# A minibinder against a Phytophthora C1q domain-containing protein

A tryptophan on a surface loop is the most distinctive residue at this site on the target, a C1q domain-containing protein from Phytophthora. Around it lie glycine-bearing loops and strands that mix valines with lysines. All structures and binding outcomes here are computational predictions, and none comes from an experiment.

Target sequence: MAYTFDLDPVSAERIEELESKLRDQQNEVTRMSRVESKLQEELTRLKAELEAAQVVSFIQLEATGANGLSWLCWKGTESDDFKVTGANSVVKVRRPGVYRVVAFVSCLSSNYRHTVDLLKKGISIQSAWCNNARGHYTTTPLGLTTRLLAGDVLSVKCHATTSGTSYLSIERLGN

Starting binder, 68 residues: SRRRRRRRNRRALEREMLLLQRGFASDDAARELRRMKRRLERGEFGVDPEVTREALRYVDEFLADVLD

The two are predicted to dock like this:
């Protein structure tokens, strides 16, 4: 063989076969890389969705009185997920989800015509009677688990004379 | 009598304020809050001035929250 840069026909054919196989392997690696990239994007999205679904947040509030409209006025530390507004009479939730709501309303006992009401968007979702013997201190419990949408508001109405400290706890359990 | 009328007027205002809570998250909330503010400023409810001031504070805080 006198030509060092010219290959015989058999060697040239083998080189072309190897180059074709290499190109095919490179194409497959490229295809697999695209699939991996899409899976990584999907995994990141699912991780973010899972973290958002698992957010647990709560607020604890105290009231020593009611306003002239018979709504308890709440005090406590706001958080990113809850806002106390409406002259401290309303608690707005910022996240949709399932919530546990518990209140202990402290008042002087009244005649049987007074109730304590937990309100969602101005609609009573739980009521309790305040009809023990007049003049005795009492604590009326209210509580339930309910779904709230973002921007929903909660309030507590009490027509009986408030006395001492009332408590409101709102806890997000999840989606 | 005058005492009975005041009690009736206060109950009416209370019902209107509860209705505002129903619409707090609605698209119409700002319009309804501004309408209520004007009615309170005009004295339409016939309640004591202290009750009117408290209701106005409530409406102003809701309106500020809704407009954000």
């Amino acid at each position: 063989m006198a030509y060092t840069f010219d290959l015989d026909p058999v060697s040239a054919e083998r080189i072309e076969e190897l180059e074709s196989k290499l190109r095919d392997q490179q194409n497959e690696v490229t295809r697999m890389s695209r699939v991996e990239s899409k899976l990584q994007e999907e995994l990141t999205r699912l991780k973010a969705e899972l973290e958002a679904a698992q957010v647990v947040s709560f607020i604890q509030l105290e009231a020593t009185g009611a306003n002239g409209l018979s709504w308890l006025c709440w005090k406590g530390t706001e958080s990113d997920d809850f806002k106390v507004t409406g002259a401290n009479s309303v608690v707005k939730v910022r996240r949709p989800g399932v919530y546990r709501v518990v209140a202990f309303v402290s008042c002087l006992s009244s005649n049987y015509r007074h109730t304590v009401d937990l309100l969602k968007k101005g609609i009573s979702i739980q009521s309790a009677w305040c009809n023990n013997a007049r003049g005795h201190y009492t604590t009326t419990p209210l509580g339930l688990t309910t779904r709230l949408l973002a921007g929903d508001v909660l309030s507590v109405k009490c027509h009986a004379t408030t006395s001492g400290t009332s408590y409101l706890s709102i806890e997000r359990l999840g989606n | 009598s005058r005492r009975r009328r005041r009690r009736r007027n206060r109950r009416a205002l209370e019902r209107e304020m509860l209705l505002l809570q129903r619409g707090f998250a609605s698209d119409d909330a700002a319009r309804e809050l501004r309408r209520m503010k004007r009615r309170l400023e005009r004295g339409e409810f016939g309640v004591d001035p202290e009750v009117t001031r408290e209701a106005l504070r409530y409406v102003d805080e809701f309106l500020a929250d809704v407009l954000d």

The binder approaches with its first and third helices. Its M17, L18 and Y58 gather around target W71, while its E14 forms a salt bridge with target K157 and its D65 pairs with target K83 and K92. Each design modifies the current lead, initially this starting binder. Residues belong to the binder unless marked as the target's.

## Design 1: R57A

With R57A, computed binding goes up, and this design becomes the current lead. The arginine on helix 3 rested against target A87, which alanine only grazes. Elsewhere, V51 now meets target G68 and F62 reaches target V153. Removing a long side chain with no charged partner may let the helix settle more closely.

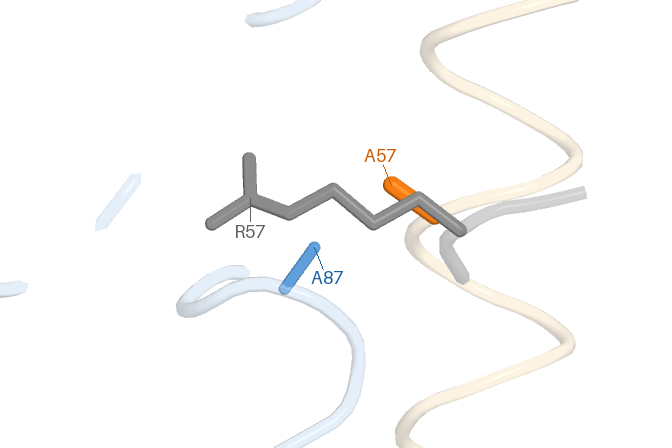
R57A beside target A87, with the old side chain in gray, the new one in orange and the target in blue. Throughout, dashed lines are the polar contacts of just the one model drawn; the text counts only contacts that most of the models share.

## Design 2: L18K

L18K is disfavored by the calculation, so leucine stays. On helix 1, it lies against target W71, whereas the lysine variant cannot be placed reliably on the target. Lysine may give up some hydrophobic contact while bringing a positive charge near target K157.

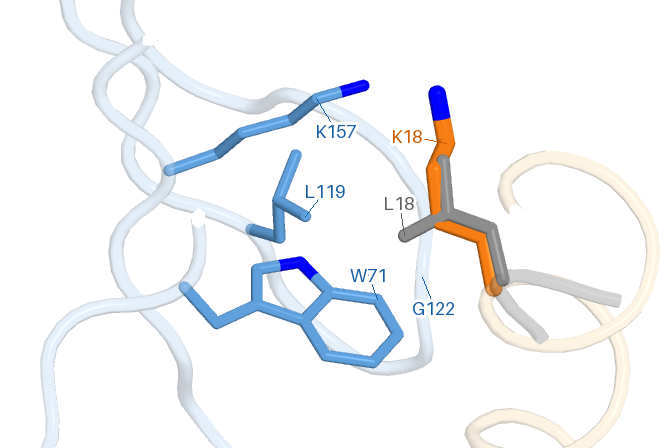
L18K with target W71, L119, G122 and K157.

## Design 3: F24M and V51Y

Making F24M and V51Y together lowers computed binding, and neither is kept. In the current lead, the loop residue F24 touches target V153, and V51 on helix 3 sits against target G68. The variant has no dependable bound model. Tyrosine could be too bulky beside that target loop, but the two effects cannot be separated.

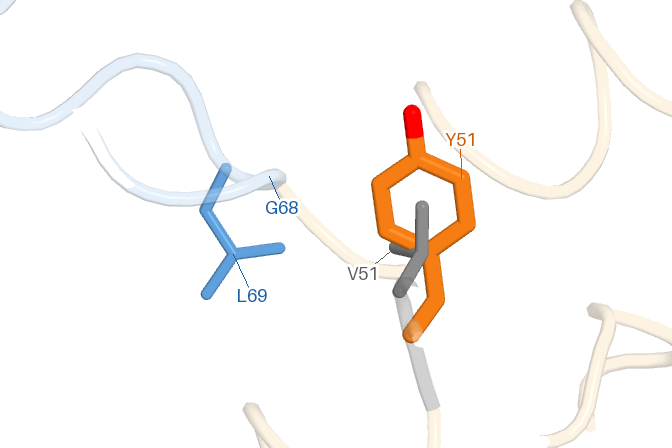
V51Y with target G68 and L69.

## Design 4: Q21M

Q21M sends computed binding sharply down and is discarded. This helix 1 glutamine rests on target G122 and hydrogen-bonds to that residue's backbone and to target S155. Methionine has a similar length but no amide to make those bonds. Their loss is a plausible cause, though the variant's position is too uncertain to confirm it.

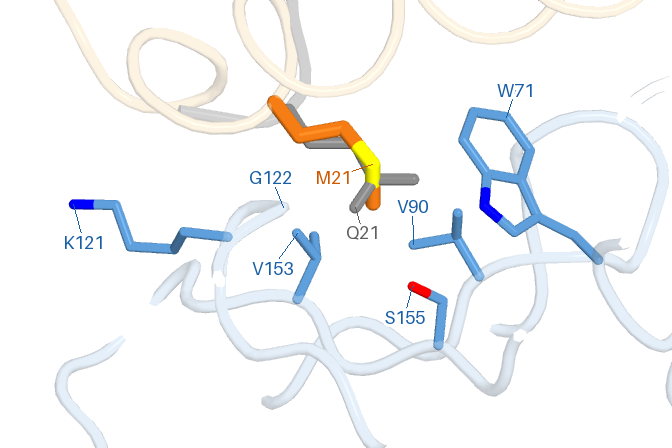
Q21M among target W71, V90, K121, G122, V153 and S155.

## Design 5: L18E

L18E is favored by the calculation and joins R57A in the current lead. Where leucine touched target W71, glutamate lies along target L119 and G122 and forms a salt bridge with target K157. Q21 also picks up a contact with target V153. Since lysine at position 18 had the opposite effect, charge complementarity is the likely explanation.

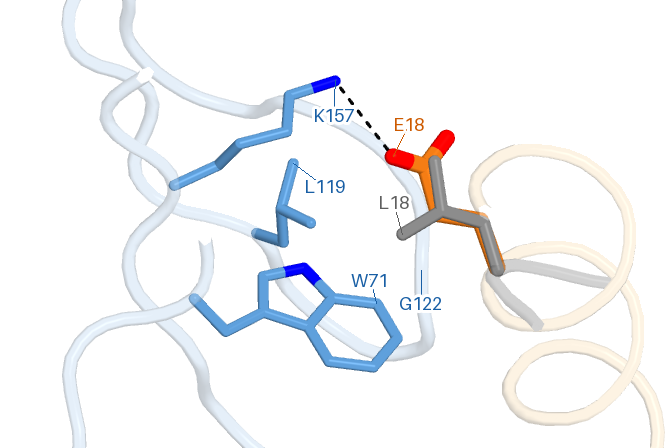
L18E with target W71, L119, G122 and K157.

## Design 6: R22L

After R22L, computed binding goes down, and the current lead stands. Leucine preserves the arginine's contact with target I123, but the backbone hydrogen bond to target K121 disappears, as does the contact between R11 and target H159. Neither involves the replaced side chain directly, which suggests a shift in how helix 1 sits.

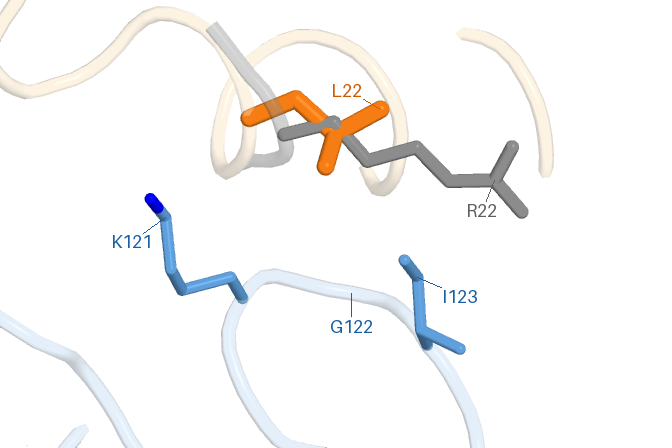
R22L with target K121, G122 and I123.

## Design 7: A55I

A55I is strongly disfavored by the calculation and is dropped. The alanine on helix 3 only brushes target L69, and the isoleucine variant finds no convincing binding arrangement. A light contact need not mean spare room: a larger, beta-branched side chain may crowd the target loop or disturb the binder's own helices.

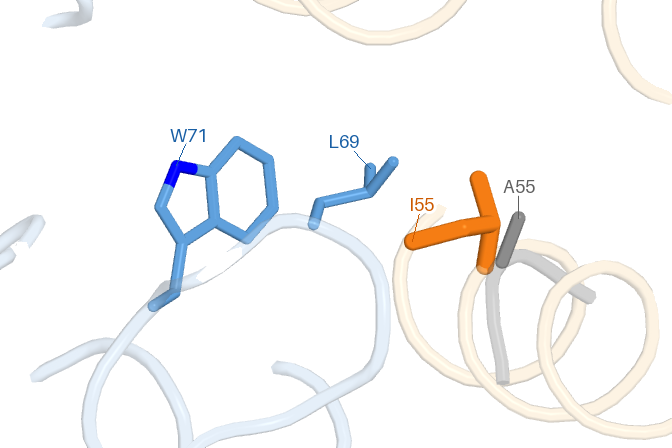
A55I with target L69 and W71.

## Design 8: E14N and R22M

The pair E14N and R22M reduces computed binding and is not carried forward. On helix 1, E14 touched target L69 and hydrogen-bonded to target S70 and H159; asparagine bonds instead to target K157 and the backbone of target L69. M22 behaves as leucine did, staying against target I123 without the backbone bond to target K121, and R11 again leaves target H159. Either substitution could be responsible.

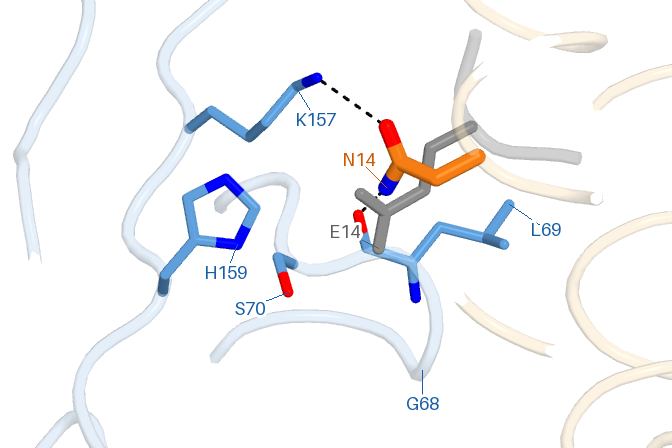
E14N with target G68, L69, S70, K157 and H159.

## Design 9: Q21M

When Q21M is made alongside the existing E18, computed binding again falls steeply, so glutamine remains. Here it touches target K121, G122 and V153 and hydrogen-bonds to the backbone of target G122. The methionine variant yields no trustworthy complex. With the bond to target S155 already absent, the backbone bond looks like the common factor with design 4.

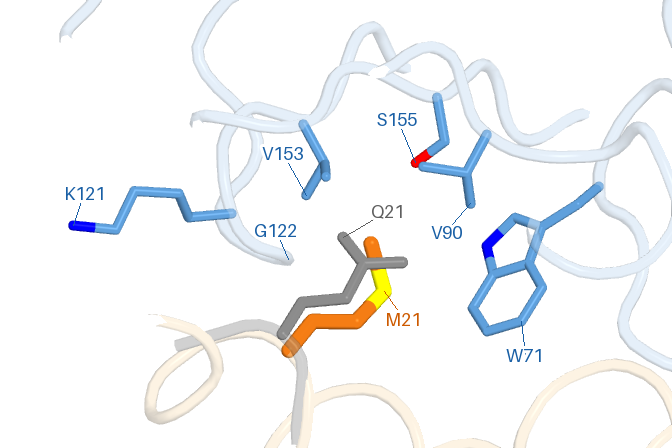
Q21M with target W71, V90, K121, G122, V153 and S155.

## Design 10: L13R

L13R brings a large drop in computed binding, leaving the current lead unchanged. L13 on helix 1 makes a hydrophobic contact with target L69. The arginine variant's placement is unresolved, but a charged group is probably a poor replacement where two leucines shield each other from water.

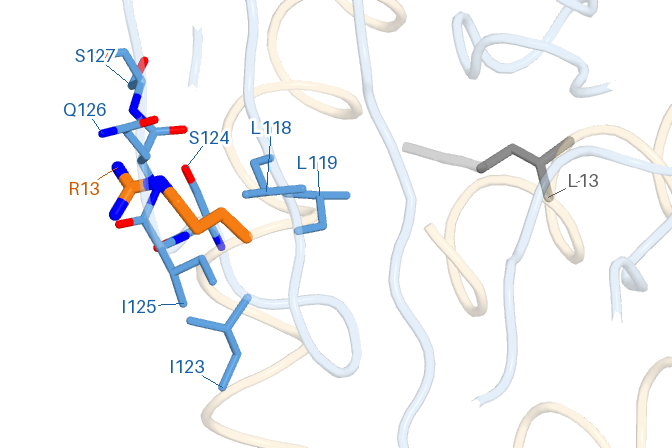
L13R, with the variant laid onto the earlier design's pose, shown with target L118, L119, I123, S124, I125, Q126 and S127.

## Design 11: R22E and E54H

Together, R22E and E54H are disfavored by the calculation, and both are set aside. E22 retains the backbone bond to target K121 and the contact with target I123. On helix 3, H54 still touches target N67 and bonds to the backbone of target G68, and now also leans on that glycine. E14 loses its hydrogen bond to target S70, but these modest changes do not clearly explain the result.

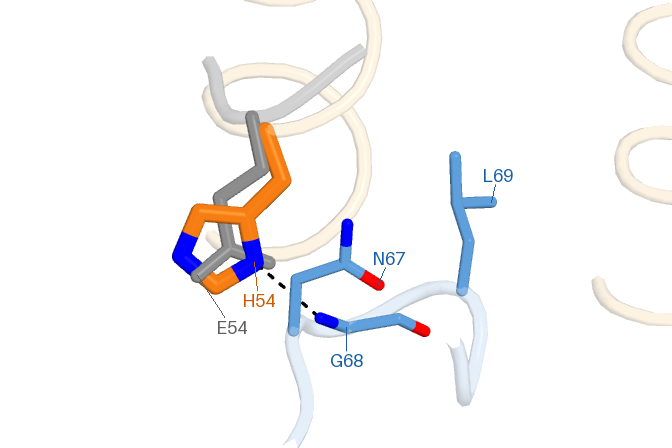
E54H with target N67, G68 and L69.

## Design 12: E18V

E18V takes computed binding down, so glutamate is retained. Valine touches target W71 and G122 but gives up the contact with target L119 and the salt bridge to target K157. Taken with leucine and lysine, this suggests that negative charge is worth more here than hydrophobic contact alone.

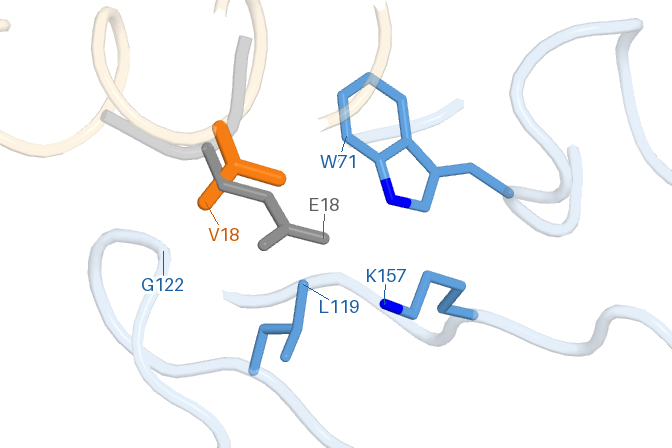
E18V with target W71, L119, G122 and K157.

## Design 13: F24L and Y58M

With F24L and Y58M, computed binding rises sharply, and both enter the current lead. F24 had been lying against target K92, whereas leucine meets target V153. On helix 3, methionine keeps the tyrosine's contacts with target W71 and G86 but not with target V90.

Helix 1 adjusts too. E18 and Q21 now touch target W71, and E14 trades its hydrogen bond to target S70 for a salt bridge with target K157. Q21 loses its contact with target K121 and its bond to the backbone of target G122. Replacing rigid rings with slimmer side chains may let the binder close around the tryptophan, although neither substitution can be credited alone.

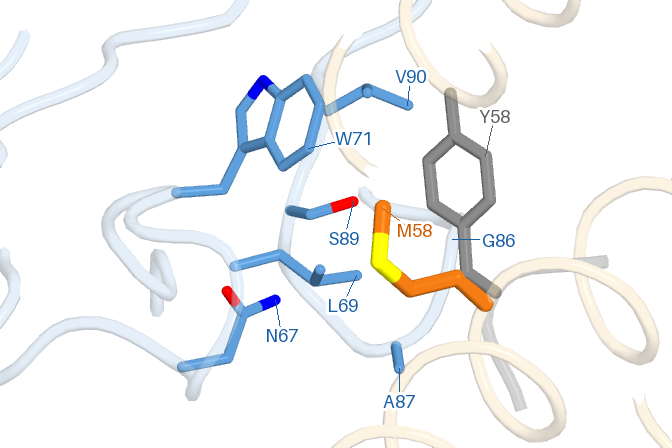
Y58M with target N67, L69, W71, G86, A87, S89 and V90.

## Design 14: R22K and E61Q

R22K and E61Q leave computed binding about level and are not adopted. Lysine reproduces the arginine's interactions with target K121 and I123. On helix 3, Q61 keeps the hydrogen bonds to the backbone of target G86 and A87, and also touches target T85 and bonds to it through its own backbone. D65 loses some contact with target K92. Position 61 appears to need hydrogen bonding more than charge.

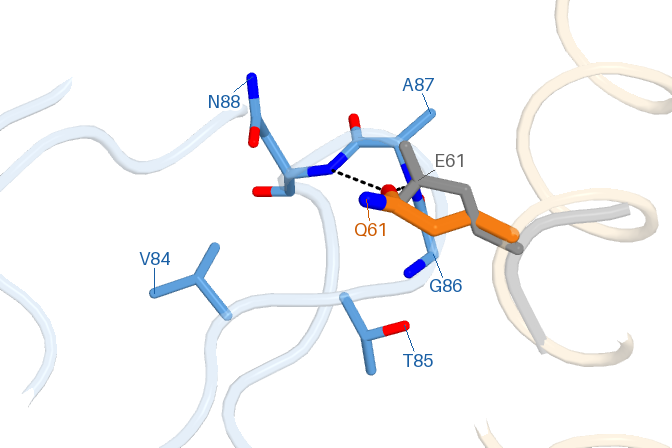
E61Q with target V84, T85, G86, A87 and N88.

## Design 15: Q21M

Q21M, now in the presence of L24 and M58, makes little difference to computed binding, and the current lead keeps its glutamine. Methionine touches the same target residues, W71, V90 and G122, without the hydrogen bond to target S155. Elsewhere, V51 gains contact with target G68 and D65 loses some with target K83.

Unlike in designs 4 and 9, the glutamine being replaced has no bond to the backbone of target G122. Its role now seems to be largely filling space, which methionine can also do.

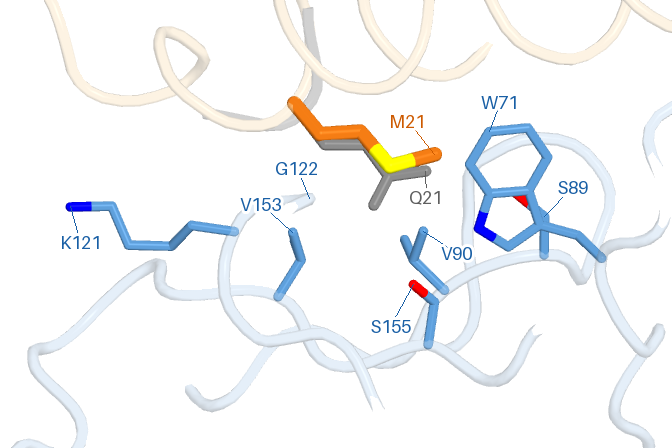
Q21M with target W71, S89, V90, K121, G122, V153 and S155.

## The final binder

Design 13 is the best overall. It carries L18E, F24L, R57A and Y58M, and its predicted binding is far better than the starting binder's, with a confidently modelled interface.

Final sequence: SRRRRRRRNRRALEREMELLQRGLASDDAARELRRMKRRLERGEFGVDPEVTREALAMVDEFLADVLD

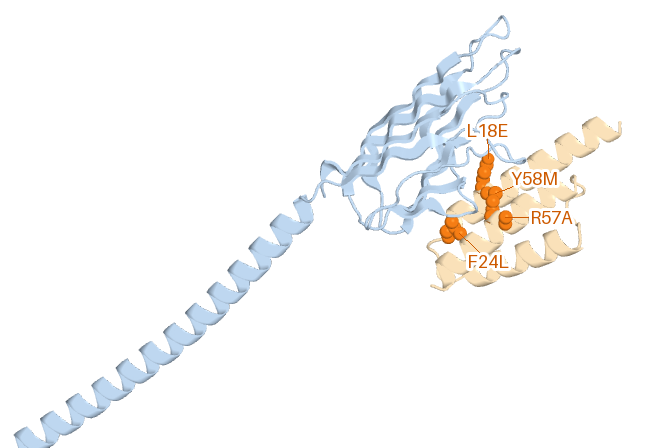
The final complex, with the target in pale blue, the binder in pale orange and side chains that differ from the start as orange spheres.

## What this target wants

The predictions favor a hydrophobic center, with M17 and M58 against target W71, L13 and V51 against target L69, and F62 against target V90. Leucine at 24 and methionine at 58 are preferred, as a pair, to the original aromatics. Around this center, acidic side chains meet the target's lysines: E14 and E18 pair with target K157, and D65 with target K83 and K92. The evidence is most direct at 18, while M17, F62 and D65 were never varied.

The favored models also use polar side chains at 54 and 61 to bond to the target's loop backbones, with arginine or lysine at 22. Glutamine is the safer choice at 21, where methionine is tolerated only once the bond to target G122 is already gone. The calculations argue against positive charge at 13 or 18, a bulky branched residue in place of A55, and a purely hydrophobic side chain at 22.